Minibinder substitutions against Chironomini Protein C10

Target, Protein C10: MSHSINLETTRSILIDILKAITLPENSKRINDAKSASGKETIKFFQNVFPIVMEIQMQVVTKYGFAGREGLVLYEQLVREFENTDQEIARLREQIRQNYLPPMSSGSSPDILI

Starting binder: QDELFAGLFAVIREVERTGDGDRALRDLAAVNKALQADPKVTKDEKDVVQLMYGTPVDWVEQAYL

The predicted pose of the binder on its target:
Amino acid sequence: MSHSINLETTRSILIDILKAITLPENSKRINDAKSASGKETIKFFQNVFPIVMEIQMQVVTKYGFAGREGLVLYEQLVREFENTDQEIARLREQIRQNYLPPMSSGSSPDILI
Amino acid sequence: QDELFAGLFAVIREVERTGDGDRALRDLAAVNKALQADPKVTKDEKDVVQLMYGTPVDWVEQAYL
């Protein structure tokens, strides 16, 4: 599938992903997975990444990026915009915070969930 | 079920032990490249690995670089 998306569509997709991640049902799934991981980085990747990947696939399917192959293609395209647009970079960073383990062992904003 | 990701996770364990983020990035890239080239790995598995691979890379860059 040959896709050409523009900057405006890319922002819309990223906003929709962030909205989907923050829906109460999805937020609970992600937070439960984070809690189940404890302090173990590999368990965090194992538990959290599949949930966030599923949410992203569901969103990008609406824009014509079907399945895992579609998500791979979408990721390649959005990386180009991330390098040249500050808002896209900010949105991508906000999304990453949902599936990256915390940077320091002494600080975790997710403890309260 | 996690056999597909075993190489990537081994790099994560090693970087947590050594703190060597630059080596971790090189090793993650090598593991992914080998899996993408492996004819025994299905297309669907290659897509999953490609999507998963980016997450440890982003994490190493944030945490160790």

All structures and binding effects described here were inferred by computation rather than observed.

1. F9W was made in the starting binder, the first template, where Phe9 of helix 1 lay against target Ile42 and Gln46. With this substitution, binding was predicted to be comparable, and the template was kept. Trp9 held both contacts and also reached target Phe45, but the larger ring brought no clear benefit.

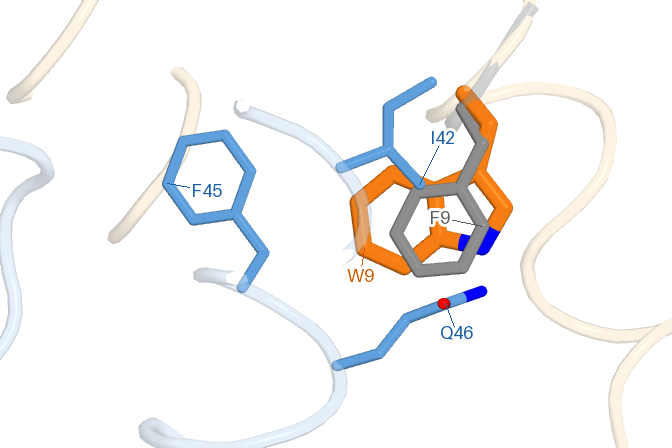
F9W, with the old side chain in gray, the new one in orange, and target Ile42, Phe45 and Gln46 in blue. The close-ups each come from a single predicted structure, whose polar contacts are dashed; some don't hold up in repeat predictions, and the text doesn't count them.

2. K43Y replaced a helix 3 lysine that only grazed target Glu69. The prediction was much weaker binding. The mutant could not be placed reliably on the target. Losing a positive charge near Glu69 may have mattered, but so faint a contact hardly explained the effect.

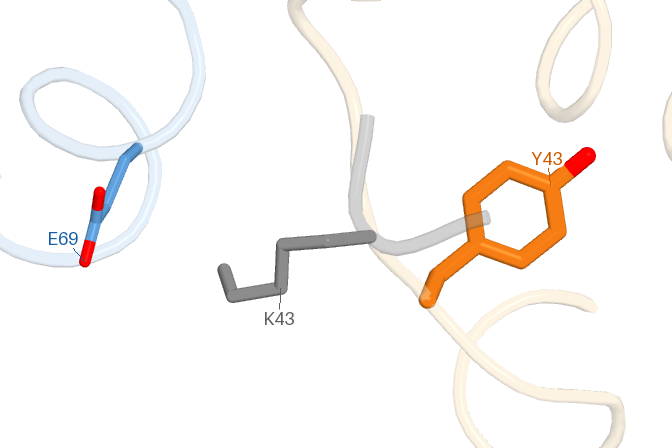
K43Y overlaid on the template's pose, beside target Glu69.

3. E16T changed the helix 1 glutamate that hydrogen-bonded to target Thr41. It rendered the binder far less potent in the predictions. No dependable binding mode emerged, perhaps because the shorter threonine could not reach Thr41 or suited the helix less well.

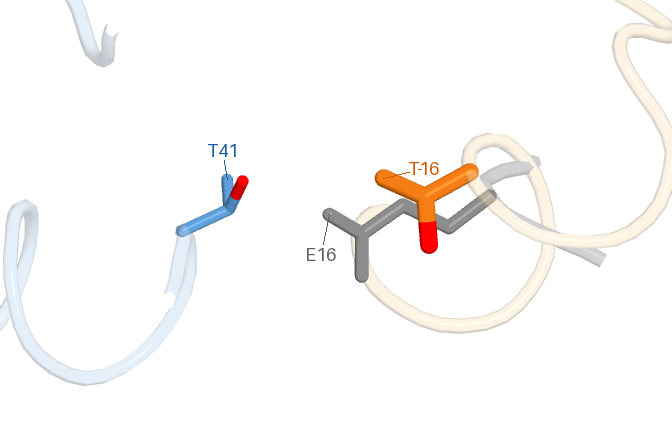
E16T and target Thr41.

4. D2S/I12L/D47I/Q62S altered helices 1 and 3. Binder Asp2 had hydrogen-bonded to target Gln46, Ile12 had rested on target Thr41, Ile42 and Phe45, and Asp47 on target Arg68 and Val72, while Gln62 was marginal. With these substitutions, binding was expected to be far poorer. The complex was too uncertain to interpret, and no single change could be blamed.

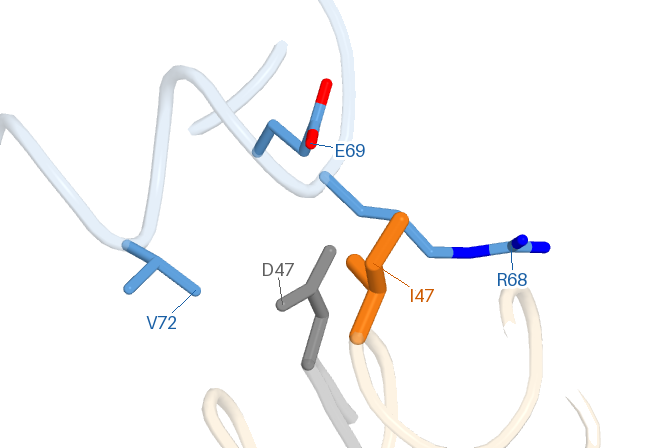
D47I with target Arg68, Glu69 and Val72.

5. D2T/F9V/V48H/L51W changed two binder residues contacting target Gln46, the valine against target Arg68, and the leucine nestled among target Phe49, Met53, Arg68, Leu71 and Val72. The set greatly weakened predicted binding and left no trustworthy pose. Tryptophan may have overfilled the leucine's pocket, though it was not tested alone.

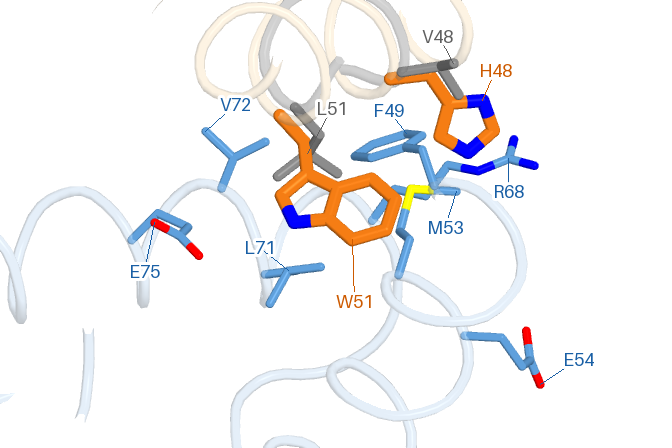
L51W/V48H overlaid on the template's pose, near target Phe49, Met53, Arg68, Leu71 and Val72.

6. K43S/D44A/M52A/D58N fell within helix 3. Binder Lys43 and Asp44 had brushed target Glu69 and Arg68 respectively, Met52 had covered target Phe45 and Phe49, and Asp58 had met target Arg96 and Leu100. The changes made the modelled binder far less potent. Its placement became uncertain, with the loss of methionine's hydrophobic packing one possible cause.

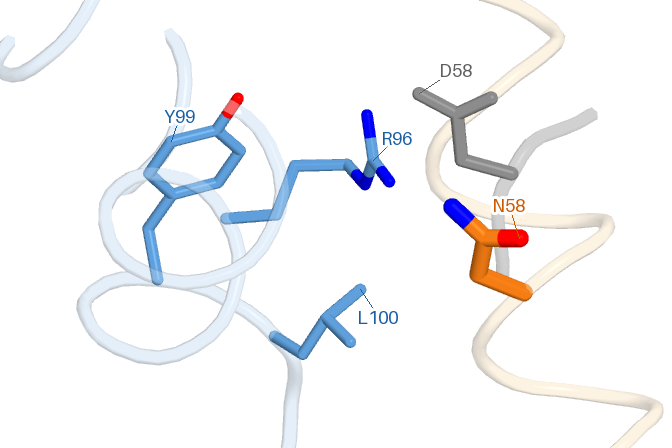
D58N with target Arg96, Tyr99 and Leu100.

7. E16Q/P56W/D58Q/W59I replaced binder Glu16 at target Thr41, Pro56 just touching target Phe45, Asp58 at target Arg96 and Leu100, and Trp59 across target Thr41, Phe45 and Pro101. Binding was predicted to be poorer. In a shifted pose, Trp56 met target Phe45, Gln58 hydrogen-bonded to target Arg96, and binder Glu61 formed a salt bridge with target Arg79. However, Gln16 lacked the old hydrogen bond, Ile59 lay on target Leu100 and Met103, and binder Ile12 left target Thr41 and Phe45. These losses apparently outweighed the gains.

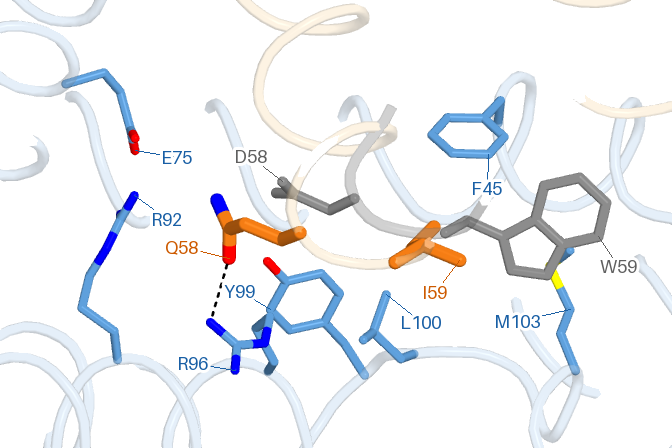
D58Q/W59I near target Phe45, Arg96, Leu100 and Met103.

8. M52N exchanged the methionine lying on target Phe45 and Phe49. The computed result was much weaker binding. The binder adopted a different pose, with Asn52 against target Ile42. A short polar amide was probably a poor replacement for a flexible hydrophobic chain against aromatic rings.

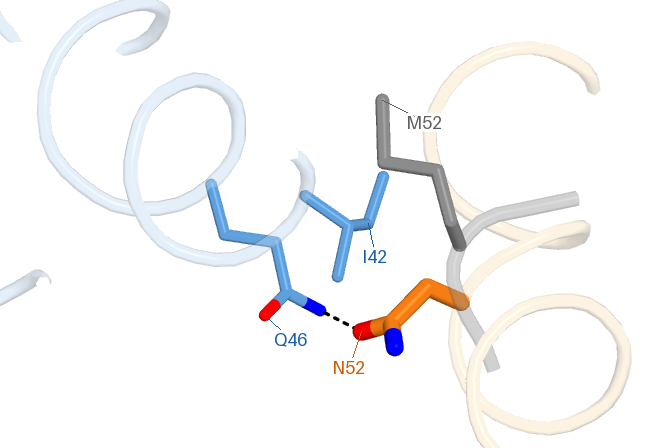
M52N with target Ile42 and Gln46, the template overlaid on the mutant's pose.

9. D2F/F9I/L51E/A63F replaced both binder partners of target Gln46, the leucine in the pocket around target Phe49 and Leu71, and an alanine skimming target Met103. It rendered the binder far less potent by prediction, with no credible complex. Burying a charge at binder position 51 was a plausible cause, although the other changes may have contributed.

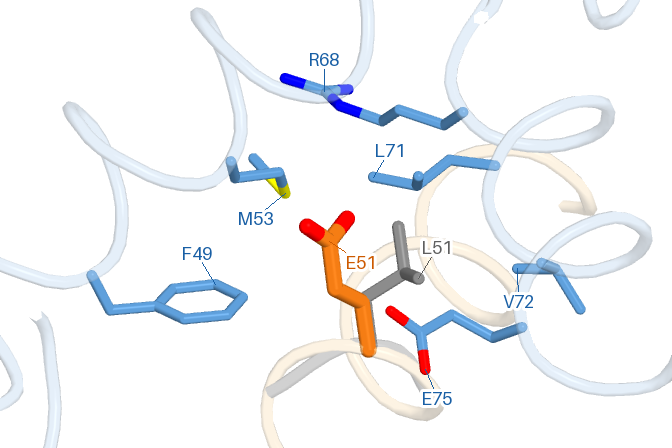
L51E overlaid on the template's pose, among target Phe49, Met53, Arg68, Leu71 and Val72.

10. R13K/E16P/D58T/A63Q changed binder Arg13 on target Ile42, Glu16 at target Thr41, Asp58 on target Arg96 and Leu100, and Ala63 near target Met103. With this set, binding was expected to be far poorer. Thr58 kept target Arg96 and Gln63 reached target Met103, but Lys13 had no stable partner, Pro16 met target Leu112 instead, and binder Ile12 lost target Thr41. Proline may have disturbed helix 1 as well as removing a hydrogen bond.

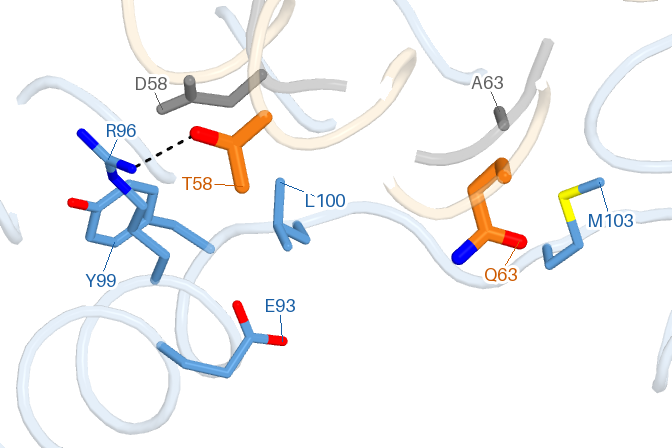
D58T/A63Q near target Arg96, Leu100 and Met103.

11. D2N/F9W/V48D/E61R replaced binder Asp2 at target Gln46, Phe9 on target Ile42 and Gln46, Val48 on target Arg68, and Glu61, which had no lasting contact. The combination strengthened predicted binding and became the template. Asn2 preserved the hydrogen bond, Trp9 added target Phe45, and Asp48 formed a salt bridge with target Arg68. Arg61 stayed free, and binder Thr55 gained target Phe49. Since F9W alone had been neutral, the salt bridge was an attractive explanation, but no mutant isolated it.

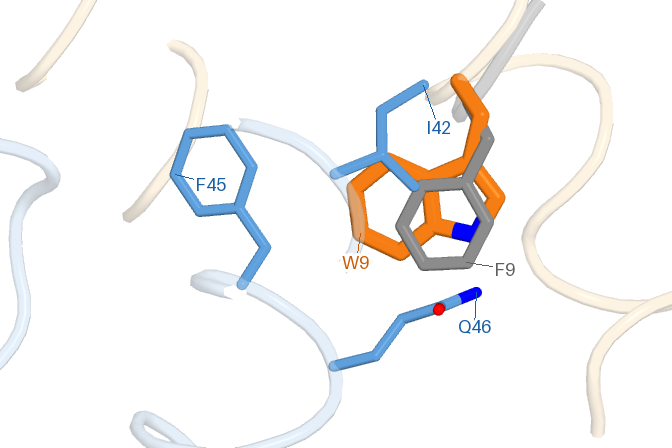
F9W in the combined mutant, with target Ile42, Phe45 and Gln46.

12. P56L replaced the helix 3 proline that now rested on target Phe45. It rendered the binder far more potent in the predictions and was carried forward in the template. Leu56 touched the same ring. Binder Glu16 settled against target Thr41, while Ile12 lost target Phe45 and Asp58 lost target Leu100. The contacts alone did not explain the gain. Leucine may have steadied the helix by restoring a backbone hydrogen-bond donor, while fitting well against the ring.

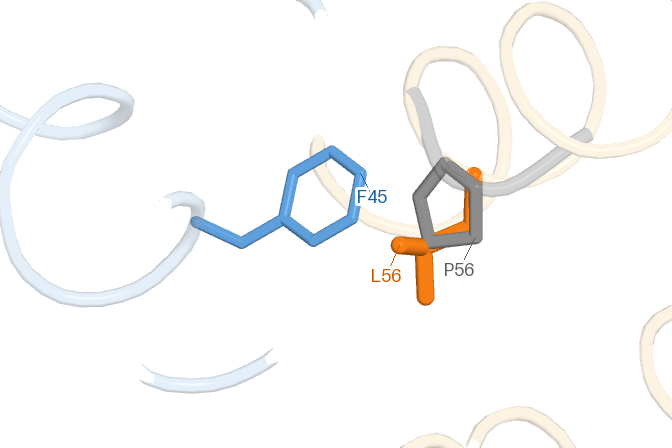
P56L and target Phe45.

13. W9V changed the tryptophan spanning target Ile42, Phe45 and Gln46. With valine there, binding was predicted to be poorer. Val9 retained only target Ile42, and although binder Ile12 regained target Thr41 and Phe45, it seemingly could not make up for the reach of an aromatic ring.

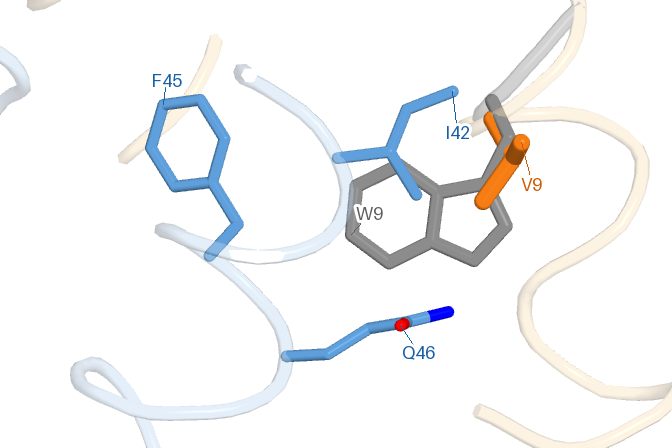
W9V with target Ile42, Phe45 and Gln46.

14. D47M/D48W/Q62H/A63V replaced two peripheral binder residues and two aspartates. Binder Asp47 had touched target Arg68 and Val72 and hydrogen-bonded to the backbone of target Glu69, while Asp48 had paired with target Arg68. The set left predicted binding about as it was and was not adopted. Met47 lay on the same neighbours, Trp48 spread over target Phe49, Pro50, Met53, Met57 and Arg68, and Val63 met target Met103. Added packing may have offset the lost polar bonds.

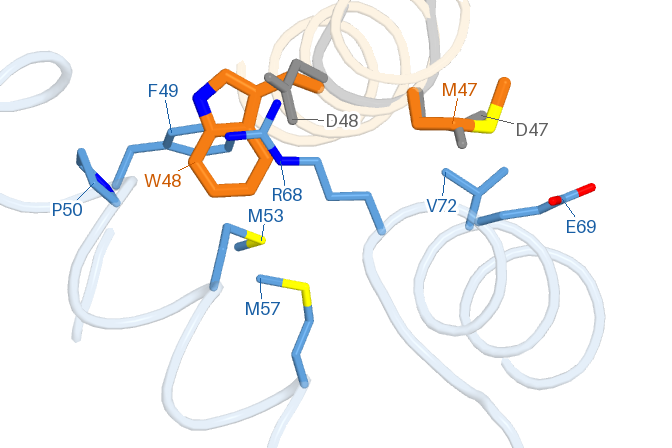
D48W/D47M near target Phe49, Pro50, Met53, Met57, Arg68 and Val72.

15. W9V/T18F/Q50L/Q62N altered binder Trp9 over target Ile42, Phe45 and Gln46, Thr18 outside the interface, Gln50 on target Val72, and Gln62 at the rim. It made the modelled binder far less potent. Val9 again held only target Ile42, while contacts at the other substituted positions were unchanged, leaving the drop beyond that of W9V alone unexplained.

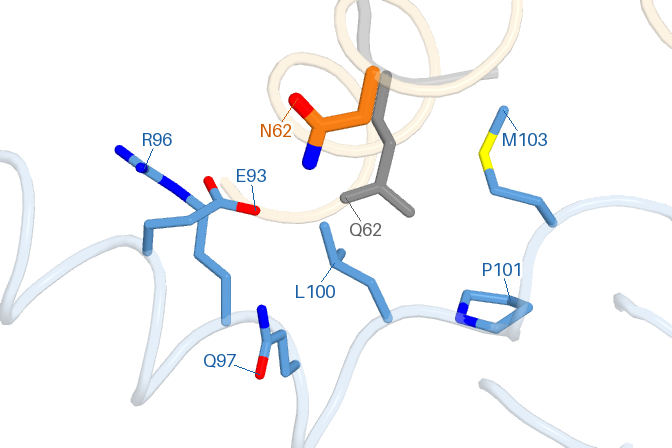
Q62N near target Glu93, Leu100 and Met103.

16. W59L replaced the tryptophan lying across target Thr41, Phe45, Leu100 and Pro101. With this substitution, binding was expected to be poorer. Leu59 kept target Phe45 and Pro101 and gained Met103, but lost the others. Binder Ile12 and Glu16 also lost packing, suggesting that the broad ring helped seat helix 1.

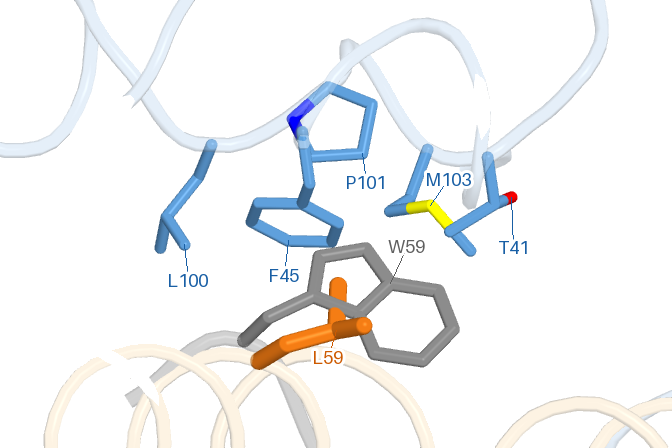
W59L with target Thr41, Phe45, Leu100, Pro101 and Met103.

17. T55S changed the threonine touching target Phe45, Phe49 and Tyr99. It left computed binding much the same, and the template stood. Ser55 kept target Phe49 and Tyr99 but not Phe45, so the methyl group appeared dispensable.

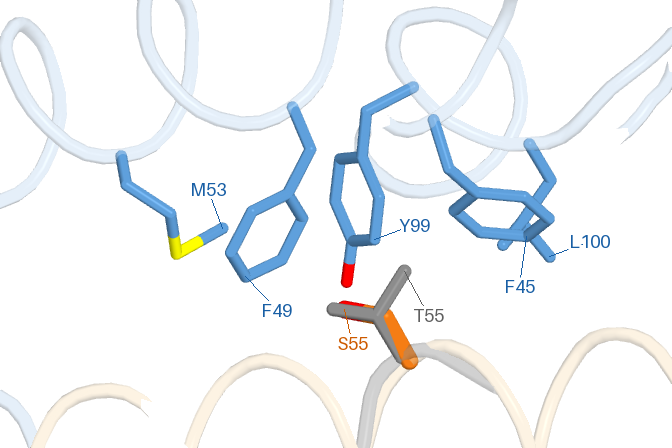
T55S near target Phe45, Phe49 and Tyr99.

The best design was mutant 12, carrying D2N/F9W/V48D/P56L/E61R, and it was predicted to bind far better than the starting binder.

Final binder: QNELFAGLWAVIREVERTGDGDRALRDLAAVNKALQADPKVTKDEKDDVQLMYGTLVDWVRQAYL

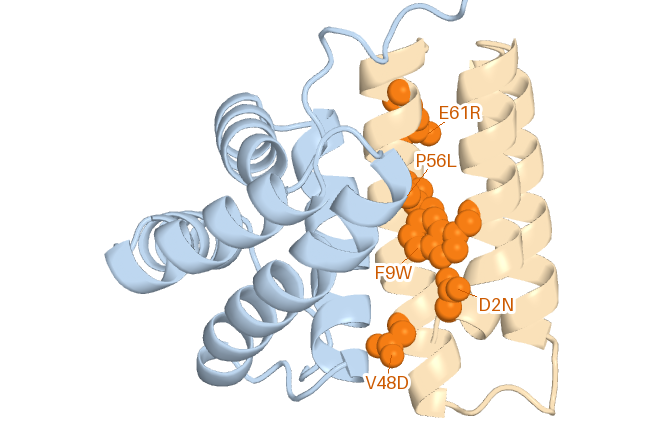
The final complex, with the target in pale blue, the binder in pale orange, and side chains differing from the start as orange spheres.

Overall, the predictions favored a hydrophobic helix 3 face over target Phe45, Phe49 and their surroundings. Single substitutions supported methionine at binder position 52, leucine rather than proline at 56, and tryptophan at 59. Binder Leu51 filled a pocket, though it was changed only in combinations, and position 55 accepted threonine or serine. On helix 1, the predictions favored an aromatic ring at position 9, against target Ile42 and Gln46, and glutamate at 16, reaching target Thr41.

Around this core, binder Asp44 and Asp48 paired with target Arg68, and Asp58 with target Arg79, although a mutant with hydrophobic residues at 47 and 48 fared comparably. The predictions argued against smaller side chains at binder positions 9, 16 and 59, a short polar one at 52, tyrosine in place of Lys43 and, less certainly, added bulk or charge at 51.